# A helical minibinder on the surface of TrbG/VirB9

The binder covered a patch of largely nonpolar strands, bordered by loops and a short helical segment, on a TrbG/VirB9 family P-type conjugative transfer protein from Brevundimonas sp. All structures and binding changes described here were computed, and none was confirmed by measurement.

Target sequence: MREPAPLAEVRVPDPVVIPDGPLDDRYRIEPQGRRAWWTPTAVFNDGVRTFITLHPDVQVDEAPVLFVLAADGEPQMVNYRQVGSLFVVDRVFDRAELRLGDRHPQIVRIRRISGGRS

Starting binder, 68 residues: QMLSSLAKKFIKIGMKTLKNMEEEFEEKLKKLGGGDDEEIEQLRRKYNYERNFFLRVFDRILRKLMSQ

Structure prediction before any mutation:
């Protein structure tokens, strides 16, 4: 195989595949209105990144779009990668929304649970 | 206490995800049916890369879930 092929650039850079710390799954998953069939089953972080497990029937071209909510509630695009039904998000967030659809989007909100403890 | 509730869900989702990725690849292969060999190879390479990447991420997370 020729190693100088420029096709190496079509590969998504390998993220760190080893979680950096203990996994924290304290999140509330809140579908808005009618429960979307693709509602995530779990959300957890490793202190550096957040992992979102969508419904396993979610296909790459049918996946929702993730927005992280800023402190003032403004949605922001964030860097994340989809691997099958798994989103790997490049940061830990307190609140986020998943949206699917153009005119009447299905929305699922994700909120980190502080539990009144830090 | 051998296998937490989260770990059980994660395994189930991971196995179904792998099955669905294979089925999607097979469907795309059918649509490509009359495509040339380069198109078929590119589709297969993309599928193998995505599947192997998912397996690596899945394995690392599962090991962490089972060790906590």
């Amino acid at each position: 195989m020729r190693e100088p092929a420029p096709l190496a650039e079509v590969r998504v850079p390998d993220p760190v595949v080893i979680p950096d710390g203990p996994l924290d799954d304290r999140y509330r998953i809140e579908p808005q209105g009618r429960r979307a069939w693709w509602t995530p089953t779990a959300v957890f972080n490793d202190g550096v990144r957040t992992f979102i497990t969508l419904h396993p029937d979610v296909q790459v071209d049918e996946a929702p779009v993730l927005f992280v909510l800023a402190a003032d509630g403004e949605p922001q695009m964030v860097n994340y990668r989809q691997v099958g039904s798994l989103f790997v998000v490049d940061r830990v967030f307190d609140r986020a929304e998943l949206r699917l659809g153009d005119r009447h989007p299905q929305i699922v909100r994700i909120r980190r649970i502080s539990g009144g403890r830090s | 206490q051998m296998l937490s509730s989260l770990a059980k869900k994660f395994i189930k989702i991971g196995m179904k995800t792998l099955k669905n990725m294979e089925e999607e690849f097979e469907e795309k292969l059918k649509k490509l049916g009359g495509g040339d060999d380069e198109e078929i190879e590119q589709l297969r390479r993309k599928y193998n890369y995505e599947r192997n990447f998912f397996l690596r991420v899945f394995d690392r997370i599962l090991r962490k879930l089972m060790s906590q």

Binder helix 1 laid Phe10 against target Phe44 and Thr53, and reached target Pro56 and Asp57 through Asn20. Helix 2 ran from target Val83 toward target Pro19 and Leu23. Each step made substitutions in the working design, the best binder up to that point.

## Contacts along both helices

Step 1 tested L6F, T17M, E24K and Y49M. Predicted direction of binding: downward. Binder Leu6 had rested on target Asp25, while binder Thr17 had touched target Gly84 and hydrogen-bonded to target Ser85. Methionine lacks the hydroxyl for that bond, a possible cost, but the variant had no reliable pose in which to check it.

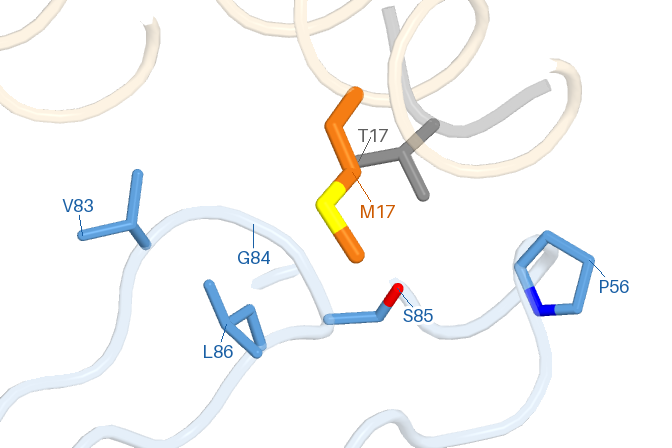
T17M near target Gly84 and Ser85, with the old side chain gray, the new one orange and target residues blue. Each close-up shows one of several predicted models, with close polar atoms joined by dashes; the text follows the consensus of the predictions, so the two can differ.

Carrying L6N, Y49V, F53I and K64S in step 2, the binder formed a weaker predicted interaction than the working design. Binder Phe53 had covered target Arg81 and Val83, and binder Lys64 had lain along target Pro19, Gly21 and Leu23. Smaller side chains may have reached these surfaces less well, although their placement was uncertain.

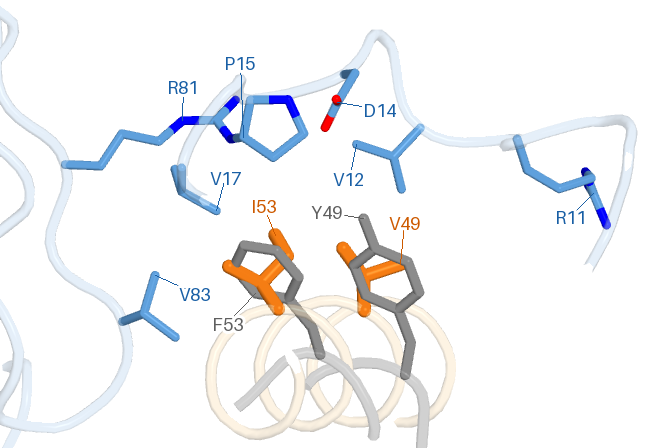
F53I and Y49V near target Arg11, Asp14, Arg81 and Val83.

The K16R, K64I and Q68I variant of step 3 was expected to bind more weakly than the working design. Arginine preserved the charge beside target Pro56, whereas isoleucine put a short, branched group where binder Lys64 had followed the target loop. With no dependable pose, that mismatch remained an inference.

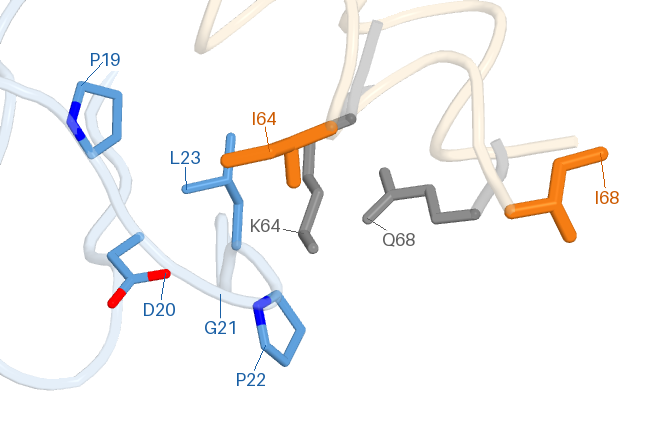
K64I and Q68I beside the target loop from Pro19 to Leu23.

Step 4 tested K9Y, E24Q and I61A. Predicted direction of binding: sharply downward. Binder Lys9 and Glu24 had only grazed the target, but binder Ile61 had nestled against target Pro19, Phe44 and Phe51. Alanine probably left this hydrophobic patch underfilled, though the complex could not be modelled with confidence.

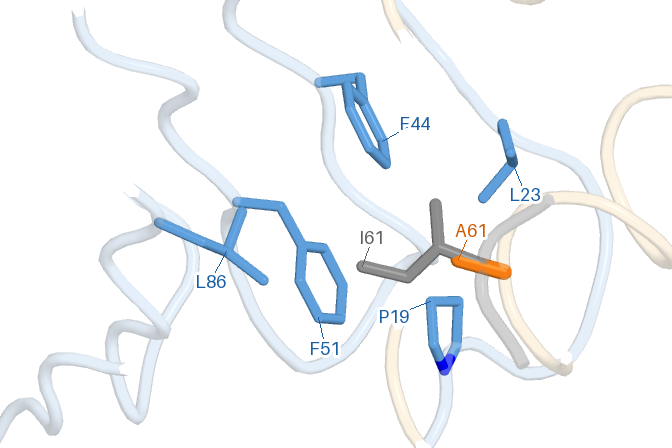
I61A among target Pro19, Phe44 and Phe51.

With K9Y, E24Q, R45H and Y49Q in step 5, the computed interaction was far weaker than that of the working design. All four original residues had made only glancing contacts, which did not explain the loss, and no trustworthy pose emerged. K9Y and E24Q had also appeared in step 4, a reason not to blame that result on I61A alone.

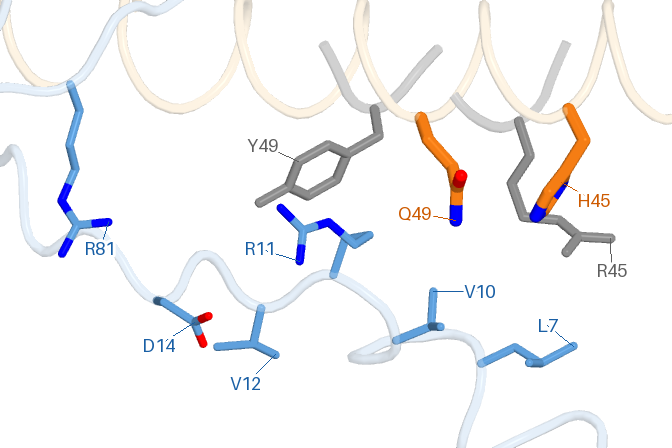
Y49Q and R45H near target Leu7, Arg11 and Asp14.

## The target's short helix and the Val83 surface

The N20L and E24H variant of step 6 was expected to bind on par with the working design, and was not kept. Binder Asn20 had hydrogen-bonded to target Asp57 and the backbone of target Pro56. Leucine instead packed against both and against target Gln59, while binder His24 met target Val60. Binder Thr17 left target Gly84 and gained a backbone hydrogen bond to target Gln59. The new contacts apparently balanced those lost.

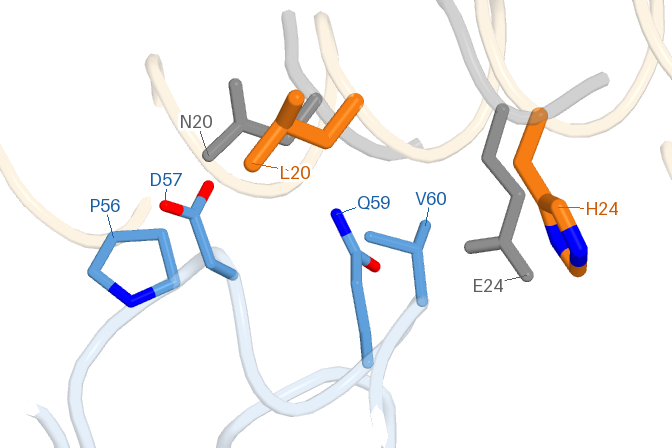
N20L and E24H beside target Pro56, Asp57, Gln59 and Val60.

Step 7 tested T17H, N20W, F53W and K64N. Predicted direction of binding: steeply downward. Rings replaced two small hydrogen-bonding residues on binder helix 1, the aromatic facing target Val83 grew, and binder position 64 was shortened. Crowding and lost polar contacts were both plausible, but the pose was too uncertain to distinguish them.

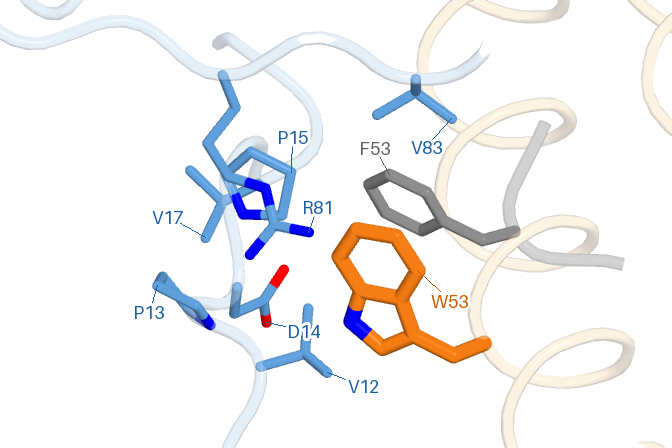
F53W near target Pro15, Val17, Arg81 and Val83.

Carrying K16R and F53Y in step 8, the binder formed a far stronger predicted interaction and became the working design. Binder Arg16 kept the contact with target Pro56 and added a salt bridge to target Asp57. Binder Tyr53 stayed on target Val83, exchanged target Arg81 for Asp14, Pro15 and Val16, and hydrogen-bonded to the Pro15 backbone. Tyrosine suits such a boundary, offering a ring to nonpolar surface and a hydroxyl to exposed backbone. Either substitution, or both, could have driven the gain.

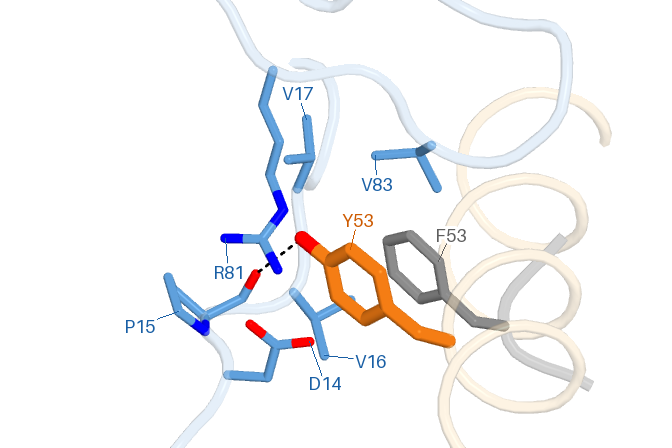
F53Y with target Asp14, Pro15, Val16 and Val83.

## Helix 2 and the patch around target Phe44

The M21F, R45Y, Y49F and I61V variant of step 9 was expected to bind more weakly than the working design. Binder Tyr49 had by then acquired packing and a hydrogen bond with target Asp14, and phenylalanine kept neither. Binder Val61 retained isoleucine's partners with less bulk, and binder Thr17 lost its packing against target Ser85. Binder Phe21 settled on target Gly84 and binder Tyr45 brushed target Arg11, seemingly too little to compensate.

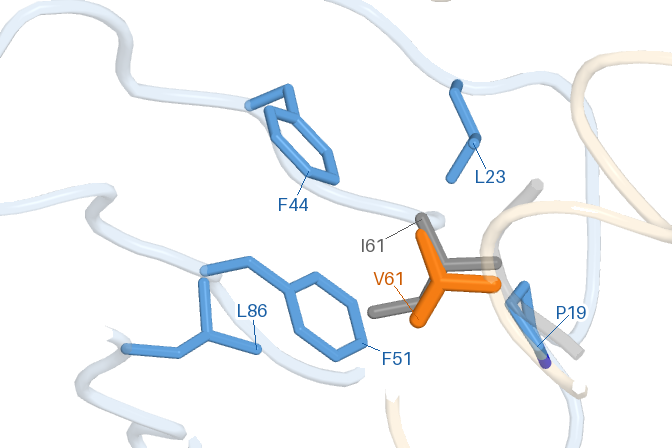
I61V among target Pro19, Phe44 and Phe51.

Step 10 tested N48E and K64V. Predicted direction of binding: sharply downward. Binder Asn48 had lacked a stable partner, so suspicion fell on removing binder Lys64 from target Pro19, Gly21 and Leu23. This agreed with the earlier serine, isoleucine and asparagine variants, although no pose was reliable and the added negative charge might also have mattered.

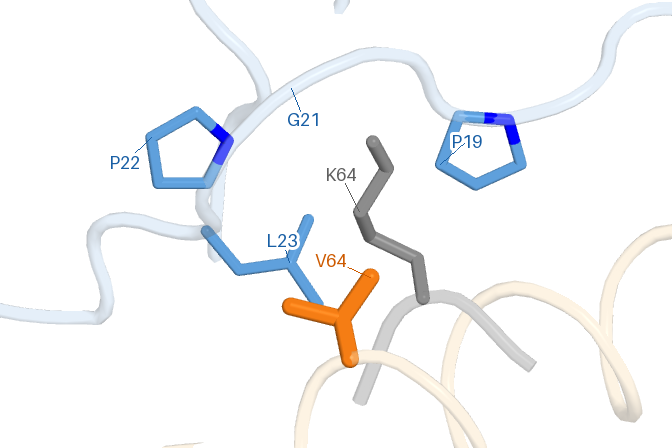
K64V beside target Pro19, Gly21 and Leu23.

With I13D, F54Y, R60K and I61L in step 11, the modelled interaction was stronger than that of the working design, and all four were carried forward. The binder shifted, and its Leu61 lay on target Leu23 and Phe44, giving up target Pro19 and Phe51. Binder Lys60 kept target Ile18 and picked up Pro19. Binder position 13 moved from target Thr41 to Pro56, and position 54 from target Val83 and Gly84 to Leu86.

Elsewhere, binder Met21, Tyr49 and Tyr53 gained target Gly84, Pro13 and Val88, respectively, while binder Leu6 and Thr17 lost some packing. The benefit may have come from this reseating as a whole.

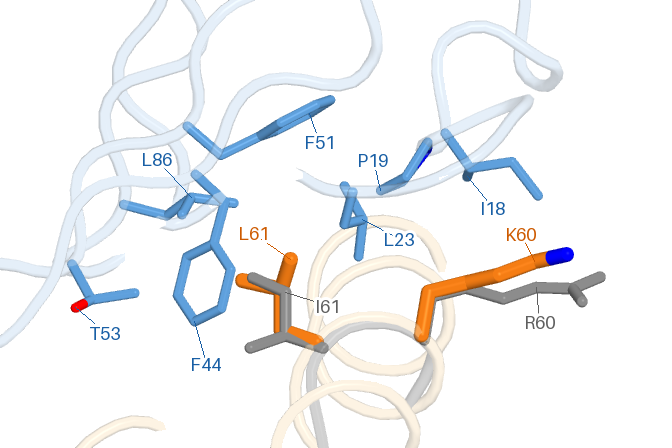
I61L and R60K near target Ile18, Pro19, Leu23 and Phe44, with the old binder laid onto the new pose.

## The target's N-terminal stretch and the interface rim

The Y49N and R56Y variant of step 12 was expected to bind far more weakly than the working design. Binder Tyr49 and Arg56 had leaned on target Pro13 and Ile18, but their replacements only skimmed the target. As the pose shifted, binder Val57 lost target Ile18 and Phe51, and binder Tyr53 lost target Val88. New contacts, including binder Tyr54 on target Val83, apparently did not offset this loosening.

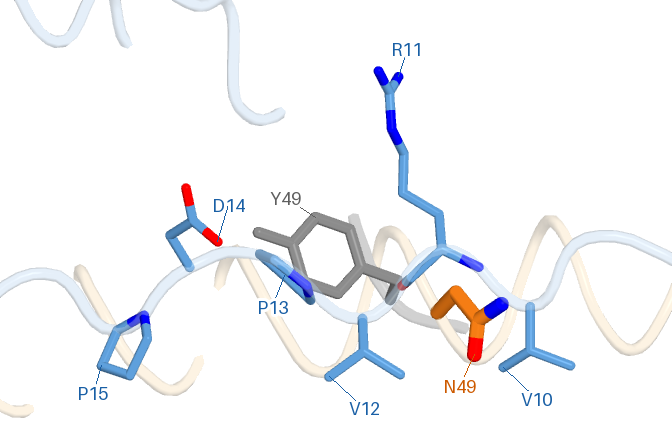
Y49N beside the target stretch from Val10 to Pro15.

Step 13 tested R16K, R45F, Y54E and Q68T. Predicted direction of binding: downward. The binder adopted a different pose, with its Lys16 against target Ile18 and the salt bridge to target Asp57 gone. Binder Glu54 lost tyrosine's contact with target Leu86, a poor partner for a carboxylate, and binder Thr68 lost glutamine's hydrogen bond to target Asp25. Binder position 45 remained unengaged.

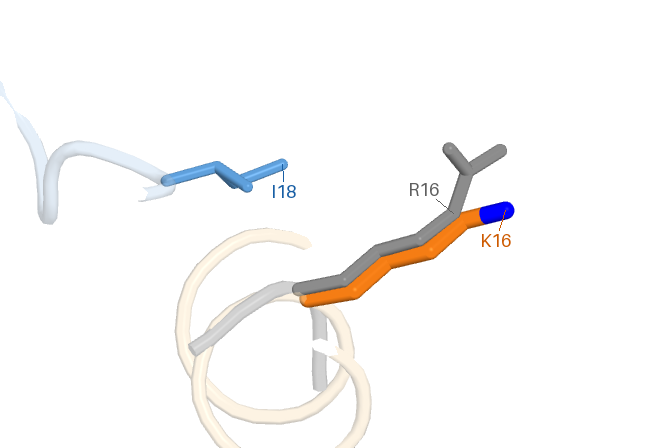
R16K near target Ile18, with the old binder laid onto the new pose.

Carrying Y49I and R56M in step 14, the binder formed a far weaker predicted interaction than the working design. Packing against target Pro13 and Ile18 again gave way to faint contacts. In the shifted pose, binder Leu61 gained target Phe51, but binder Tyr53, Val57 and Leu65 lost target Val88, Ile18 and Phe44, respectively. The resemblance to step 12 suggested that one or both original residues helped to seat helix 2.

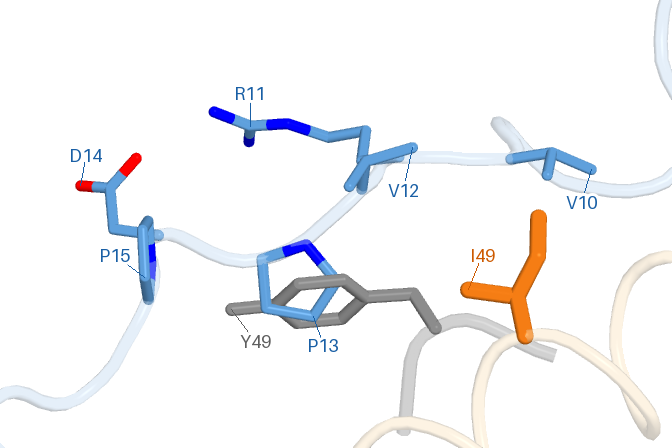
Y49I near target Val10, Arg11 and Pro13.

The D13E, T17S and L61R variant of step 15 was expected to match the working design in binding, and was not kept. The original residues had engaged target Pro56, Gly84, Ser85, Leu23 and Phe44, yet none of the replacements held a stable contact. The pose was different, so this was no evidence that arginine suited the hydrophobic patch. The contacts left the even outcome unexplained.

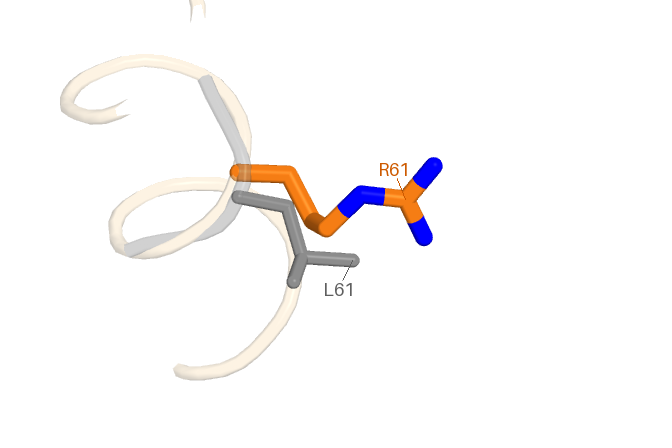
L61R with the old binder laid onto the new pose and no target residue near enough to draw.

Step 16 tested E22K, Y49R and N52E. Predicted direction of binding: upward, and all three were kept. Binder position 49 gave up target Pro13, and none of the new side chains touched the target consistently, so contacts did not explain the gain. Longer-range electrostatics or a helix-stabilizing pairing of binder Arg49 and Glu52 were possibilities. Because Tyr49 was replaceable here, losing binder Arg56 became the likelier cause in steps 12 and 14.

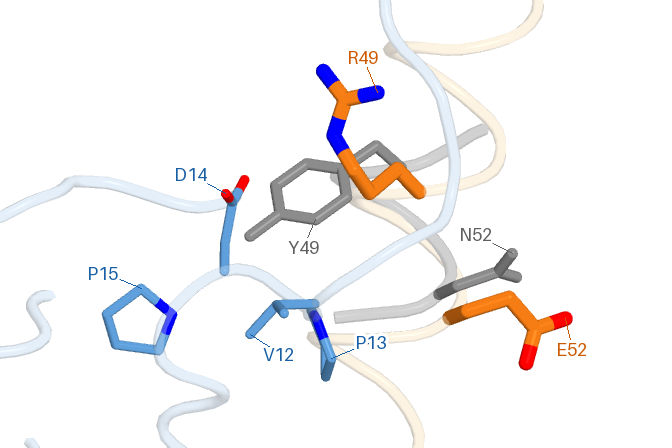
Y49R and N52E near target Val12, Pro13, Asp14 and Pro15.

## The whole interface

The best design came from step 16 and was predicted to bind far better than the start, with a confidently modelled interface. It carried I13D, K16R, E22K, Y49R, N52E, F53Y, F54Y, R60K and I61L.

Final binder: QMLSSLAKKFIKDGMRTLKNMKEEFEEKLKKLGGGDDEEIEQLRRKYNREREYYLRVFDKLLRKLMSQ

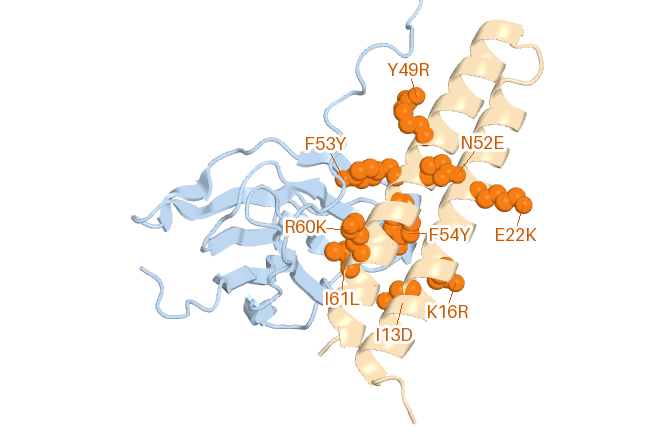
The final complex, with the target pale blue, the binder pale orange and side chains that differ from the start as orange spheres.

The predictions favored a hydrophobic center, with binder Phe10, Leu61 and Leu65 around target Phe44, and binder Val57 on target Ile18, Pro19, Phe51 and Leu86. Beside it, binder Tyr54 covered target Leu86, while binder Tyr53 packed against target Val83 and Val88 and finally hydrogen-bonded to the backbone of target Val17.

At the rim they favored polar partners: binder Arg16 and Asn20 for target Asp57, binder Thr17 for target Ser85, binder Glu24 for target Gln59, and binder Gln68 for target Asp25. Packing could stand in at binder positions 20 and 24. Long, flexible, basic side chains at binder positions 56, 60 and 64 suited the target loop from Ile18 to Leu23.

The predictions argued against replacing binder Arg56 or Lys64, shrinking position 61, putting isoleucine or tryptophan at 53, or placing an acid at 54, although each warning rested on substitutions made in combination.